# Reshaping a minibinder for a Nonomuraea phospholipase

The target was a phospholipase from Nonomuraea aridisoli, possibly one domain of the full protein.

Target sequence: MTACAPSTAAVASVASAVVESGHPSVAAVSSVRVVTMEQKLAALAVLTQPTTAGATTWRAAWERRASLTEFGFDWSSDLCSGAMDMPLTFDFRMPCRRHDFGYRNYRSVGRFAEHKARVDNAFLFDMRTVCARVKGVREATCRGIAWSYYQAVRRFGSLARNQDTARVPGV

The starting design was a 72-residue minibinder: GVDEFLDRLEEKLEREFDEKIGPYQKQFEELLEAGDEKGAQEVKEKKVYQLIPMYPKIFAANYEPYLEEERR

Modelled complex:
């Protein structure tokens, strides 16, 4: 019912749901099509792959994040946290954003422990992509930074016991 | 090529890094299990941030001679 909803597209989505149900009941809230947990996990898997396709798809989604609301993703980021975002002018801001995305959203759905390693590998992949844009000693220097950032998150990047809400029984 | 050389360097350095950082990684994990997030963060900051600046120089120092040999 509230018109404080972000967009008229949400209202249109509610109208479609009413037609399909055959009932006049309207989720007249500004909601969009309901996304199941299975659909959200499938989207997370695509967006966190250590591949060019994964990085490209994630970047496109990130650019449209204000309107891409059906999954309820957390797009927030503190960039590279306690490490430099642009060490020696190498721009790791997008790699760090995608890494934060994987961490925050897998934590939100209680699947962090299961996917952390792949998210860290995607981080290394993204930083190596940045490094491949330069040649010679600068490429090696960049790879050294990327490698050390990867080792830091790989070994110190989780609060595994207190952050894993998807414990085995009942979930 | 360059990627293959750097990949091999990373593999070589992994074992050495494990030896250097392993005790601190164990300490970090133990502090987290005890609920001491501040202590765990301090261990991370002390050791990880001391080691991070070293590796760009190590990579460059190993690569420069390789690059010079390839250009002859």
């Amino acid at each position: 019912m509230t018109a404080c909803a972000p967009s008229t597209a949400a209202v249109a989505s509610v109208a479609s749901a009413v037609v399909e149900s055959g009932h006049p009941s309207v989720a007249a809230v500004s909601s969009v099509r309901v996304v199941t947990m299975e659909q959200k996990l499938a989207a997370l898997a695509v967006l966190t792959q250590p591949t060019t396709a994964g990085a490209t798809t994630w970047r496109a989604a990130w650019e449209r994040r204000a309107s891409l609301t059906e999954f309820g993703f957390d797009w927030s980021s503190d960039l590279c946290s306690g490490a430099m975002d642009m060490p020696l002018t190498f721009d790791f801001r997008m790699p760090c954003r995608r890494h934060d995305f994987g961490y925050r959203n897998y934590r939100s759905v209680g699947r962090f422990a299961e996917h952390k390693a792949r998210v860290d590998n995607a981080f290394l992949f993204d930083m190596r992509t940045v490094c491949a844009r330069v040649k010679g000693v600068r490429e090696a220097t960049c790879r050294g930074i990327a490698w050390s950032y990867y080792q830091a998150v790989r070994r110190f990047g989780s609060l595994a016991r207190n952050q894993d809400t998807a414990r085995v029984p009942g979930v | 090529g360059v990627d293959e050389f750097l990949d091999r360097l990373e593999e070589k350095l992994e074992r050495e890094f494990d030896e250097k950082i392993g005790p601190y990684q164990k300490q970090f994990e133990e502090l987290l299990e005890a609920g001491d997030e501040k202590g765990a963060q301090e261990v991370k900051e002390k050791k990880v941030y001391q080691l991070i600046p070293m590796y760009p120089k190590i990579f460059a120092a190993n690569y420069e001679p390789y690059l010079e040999e390839e250009r002859r």

The site was mostly helical, running from the target's R128 and R143 past W147 to R154, R155 and F156, with a loop beyond. Two binder helices lay against it. Residues numbered above 72 belong to the target, and every replacement was made in the binder. All structures and outcomes here were computed, and none was measured. Each round began from the baseline, the best design so far.

Round 1. D3L was predicted to do essentially nothing to binding. In the first helix, D3 had formed a salt bridge with the target's R143 but sat near the like-charged E139. Leucine only grazed R143, so losing an attraction and a repulsion together may have evened out.

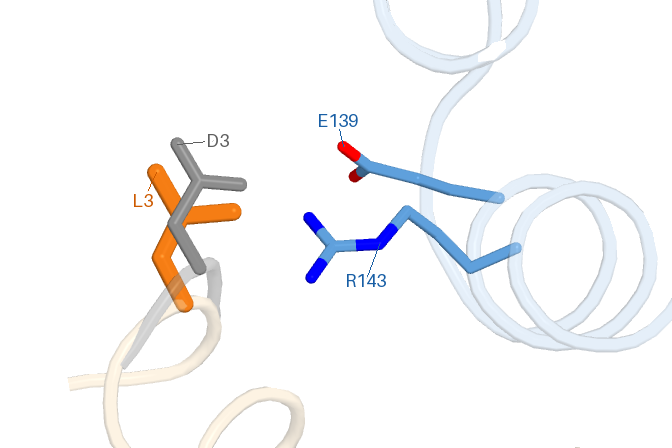
D3L near target E139 and R143, with the old side chain gray, the new one orange and target residues blue. The close-ups each come from a single predicted structure, whose polar contacts are dashed; the text goes by what most predictions agree on, which may be fewer bonds.

Round 2. D7A/E14S was a probable impairment in the prediction. Alanine gave up D7's salt bridges to R128 and R143. Serine traded E14's bridges to R154 and R155 and its hydrogen bond to Q151 for a hydrogen bond to W147. Stripping acids from this arginine-rich face was the likely cost.

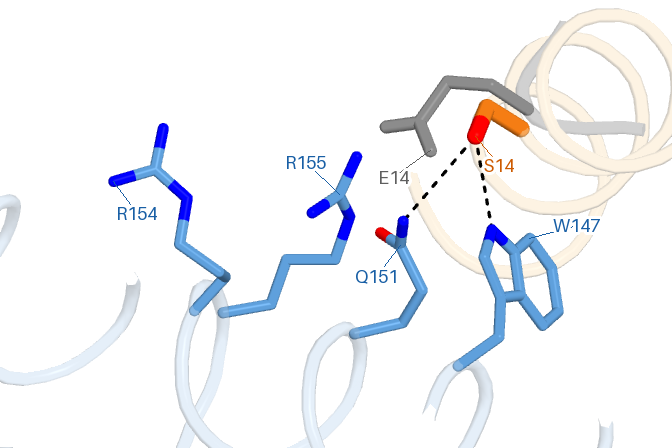
E14S with target W147, Q151, R154 and R155.

Round 3. Relative to the baseline, Q25E/K44M/V48I/P65E made a poorer predicted binder. E25 gained a salt bridge to R155 but lost glutamine's packing on R155 and F156. In the second helix, M44 and I48 still touched F156, I48 lost valine's contact with A152, and position 65 stayed off the target. E14's bridge to R155 also disappeared, so the new bridge may have added little.

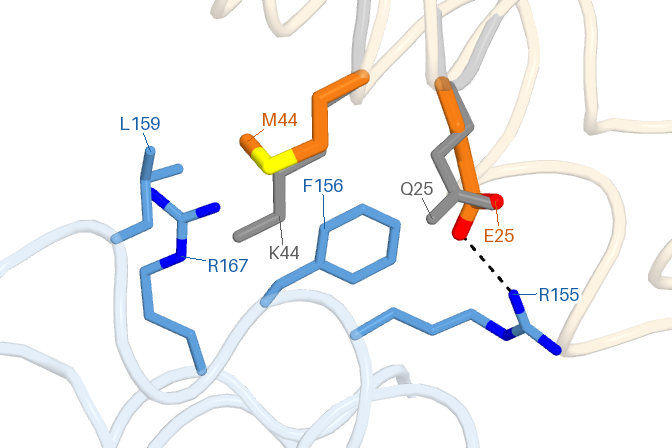
Q25E and K44M near target R155 and F156, with the old binder laid onto the new pose.

Round 4. E10D/D18Q sharply reduced predicted binding. Aspartate still packed on W147 but lacked E10's bridges to R128 and R143, probably because it is one carbon shorter. Q18 offered R155 a hydrogen bond in place of a salt bridge. Either loss could have mattered.

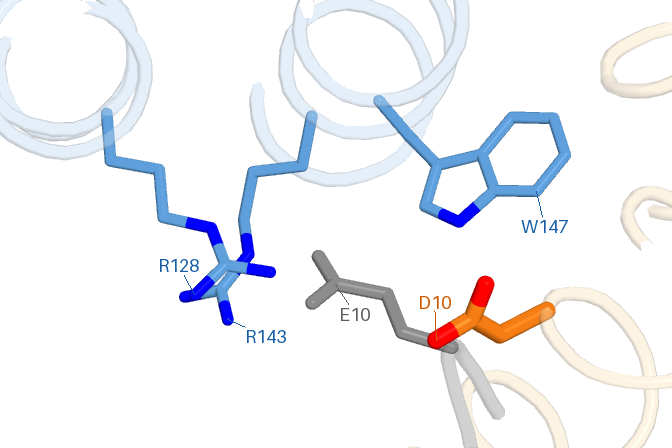
E10D with target R128, R143 and W147.

Round 5. K44E/Y55T came out as a large predicted impairment. K44 had rested on F156, and Y55 on W147 and S148. The variant could not be placed reliably on the target, leaving its contacts unknown. Reversing a charge and removing an aromatic ring were both plausible causes.

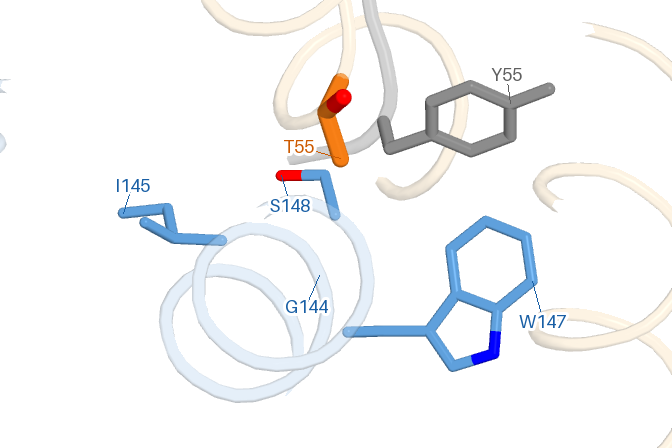
Y55T laid onto the baseline pose, near target W147 and S148.

Round 6. E10F/E14H/I21E/K44I made a weaker binder in the model. The binder shifted, with F10 lying on R143, G144 and W147, H14 on W147 and S148, and I44 on A152 instead of F156. E21 lost isoleucine's hold on R155 and F156. The new packing apparently could not make up for this and the vanished salt bridges of E10 and E14.

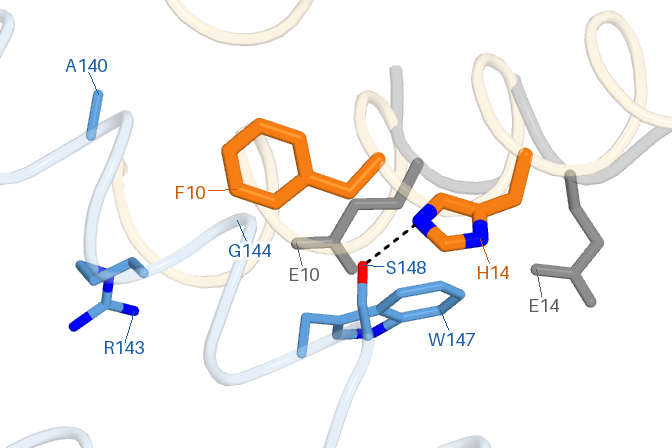
E10F and E14H near target R143, W147 and S148, with the old binder laid onto the new pose.

Round 7. L6D/Y63W cut predicted binding severely. L6 had covered A140 and R143, while Y63 lay over G136, V137 and A140. No dependable pose emerged. A charge on this largely nonpolar patch, or a bulkier ring, might have been responsible.

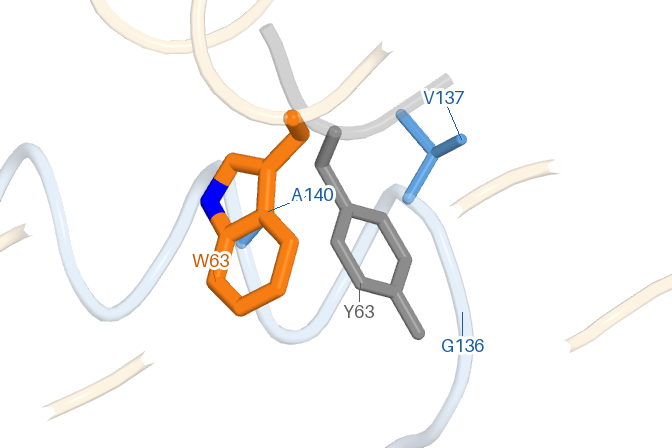
Y63W laid onto the baseline pose, near target G136, V137 and A140.

Round 8. L6K was a probable impairment, as modelled. Lysine kept none of leucine's packing on A140 and R143, and the binder moved. This lone replacement suggested that the spot favored an uncharged side chain, with R143 perhaps repelling the lysine.

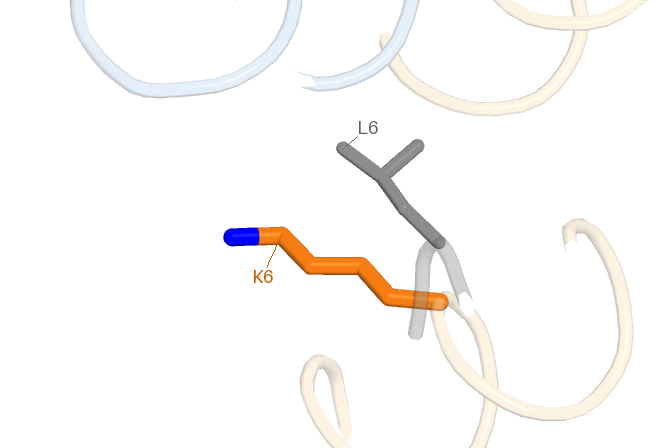
L6K, with the old binder laid onto the new pose and no target residue close enough to draw.

Round 9. E10N/F17L made a far poorer predicted binder. Asparagine removed the charge that had paired with R128 and R143, and leucine replaced a ring that had rested on W147, Q151 and R155. The pose was too uncertain to show which mattered.

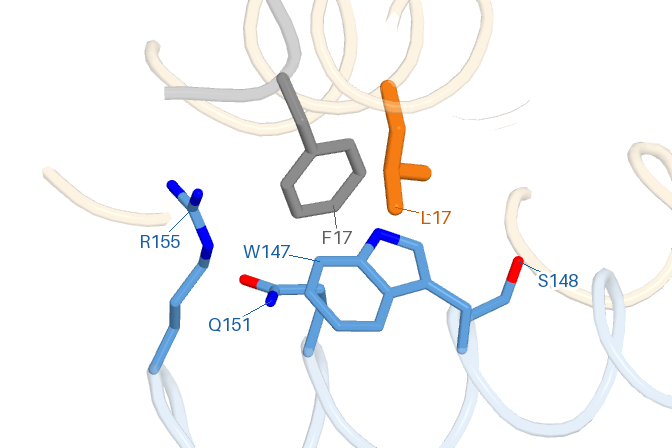
F17L with target W147, S148, Q151 and R155.

Round 10. F28Y greatly reduced predicted binding. Tyrosine kept phenylalanine's packing on F156 and added a hydrogen bond to its backbone, but the binder shifted and L32 left the target's L159. Accommodating the hydroxyl may have displaced the helix, although the contacts hardly explained so large a drop.

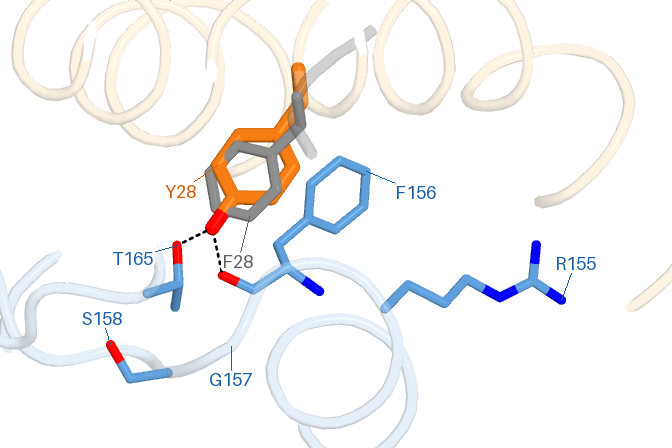
F28Y with target R155, F156 and S158.

Round 11. F17L/E37Y was a predicted improvement and became the baseline. Leucine kept the contacts with W147, Q151 and R155. In the second helix, E37 had brushed L159 and N162, and tyrosine only brushed Q163, while E14 lost its bridge to R155. The contacts did not explain the gain, but leucine's acceptability here cast suspicion on E10N in round 9.

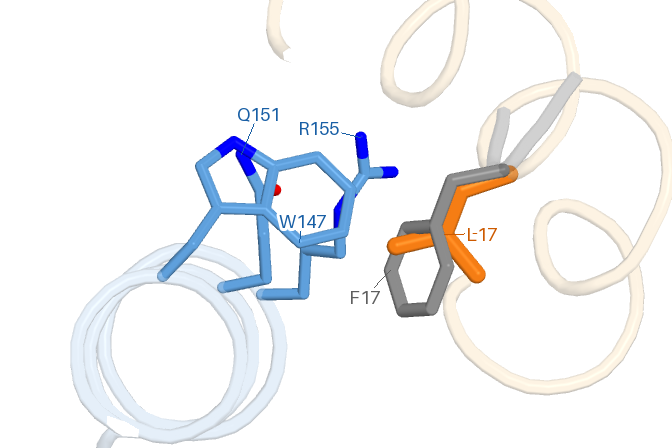
F17L with target W147, Q151 and R155.

Round 12. Relative to the new baseline, I21E made a poorer predicted binder. Isoleucine had packed on R155 and F156, whereas glutamate scarcely reached R155. Even though E14 recovered its bridge to R155, nonpolar packing seemed more useful at position 21 than another acid.

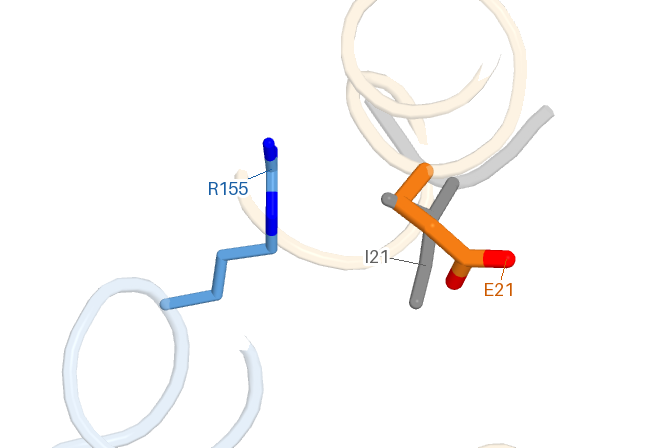
I21E near target R155, with the old binder laid onto the new pose.

Round 13. Y49H left predicted binding about the same and was not kept. Tyrosine had touched the target's G82, away from the main helix, and histidine made no lasting contact. That peripheral contact appeared to be worth little.

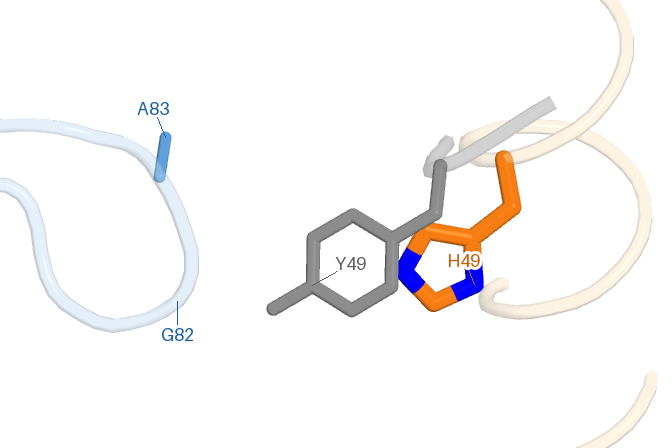
Y49H with target G82 and A83.

Round 14. L6Y was a probable improvement in the prediction and was carried forward. Tyrosine packed on A140 and R143, as leucine had, and the binder's Y55 picked up G144. Its broad ring may have covered the shallow patch more fully. The D3 bridge to R143 and the D7 bridge to R128 were lost, suggesting both were dispensable.

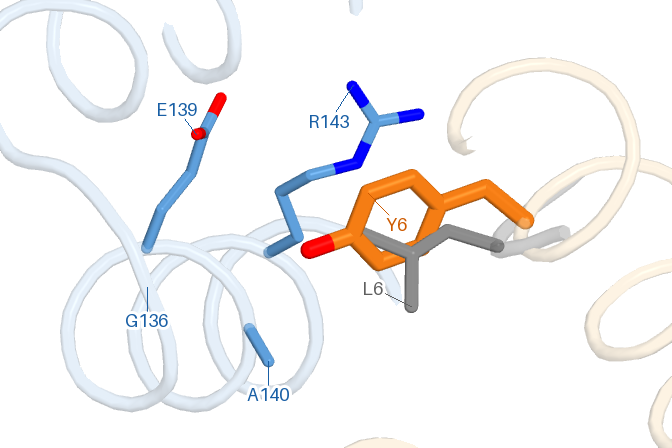
L6Y with target G136, E139, A140 and R143.

Round 15. E14R/L17I/Y37R/K44D made a much poorer predicted binder. No trustworthy pose was found. Arginine replaced the acid that had paired with R154, inviting repulsion, and aspartate replaced the lysine lying on F156. Branching at position 17, beside W147, or a new charge at the barely engaged position 37 could also have contributed.

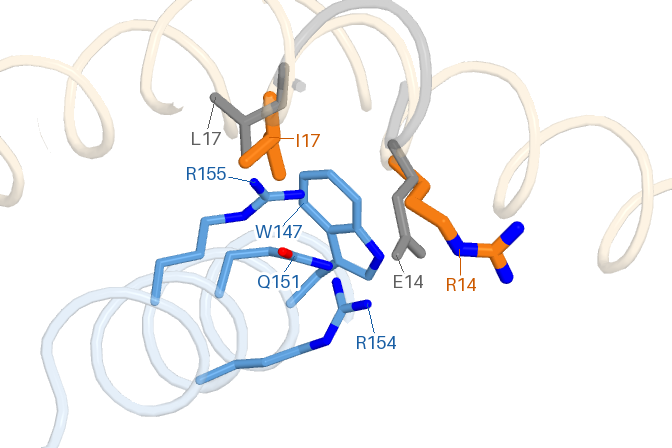
L17I and E14R laid onto the baseline pose, near target W147, Q151, R154 and R155.

Round 16. Q41R/K44R/I52L/P65K improved predicted binding and was kept. Q41 had only skimmed L159, but R41 packed on D164 and A166 and formed a salt bridge with D164. R44 also bridged to D164 while staying on F156. Position 52 exchanged packing on Y149 for a backbone hydrogen bond to S148, and K65 stayed clear. Pairing with the loop's acid was a plausible source of the gain, though no replacement was tested alone.

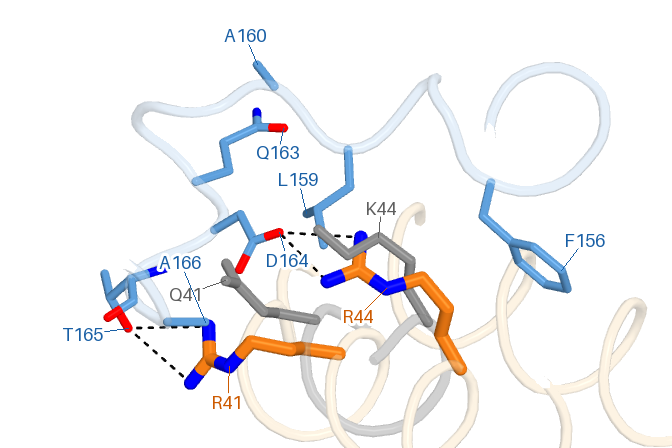
Q41R and K44R with target F156, L159, D164 and A166.

The best design overall carried L6Y/F17L/E37Y/Q41R/K44R/I52L/P65K. It was predicted to bind far better than the start, with a confidently modelled interface.

Final sequence: GVDEFYDRLEEKLERELDEKIGPYQKQFEELLEAGDYKGAREVREKKVYQLLPMYPKIFAANYEKYLEEERR

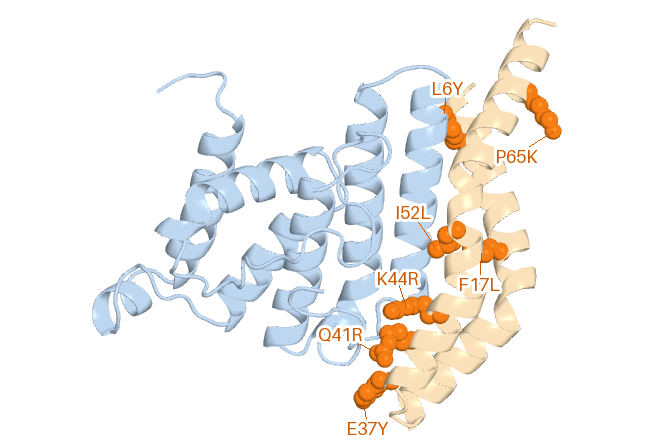
The final complex, with the target pale blue, the binder pale orange and the changed side chains as orange spheres.

The predictions favored a binder whose charges matched each part of the site. The first helix kept acids at E10, E14 and D18, facing the target's R128/R143, R154 and R155 respectively. The second helix offered arginines at 41 and 44 to the target's D164. Variants that altered those acids, or put an acid at 44, all fared worse, though always with other replacements present.

Around these charges, the predictions favored close packing: tyrosine at binder position 6 over A140 and R143, isoleucine at 21 against R155 and F156, and phenylalanine at 28 on F156. The binder's L13, L17, Y55 and F59 surrounded W147, and Y63 covered G136, V137 and A140. Positions 3 and 49 tolerated the replacements tried. The clearest things to avoid were lysine at 6, glutamate at 21 and tyrosine at 28, each of which lowered predicted binding on its own.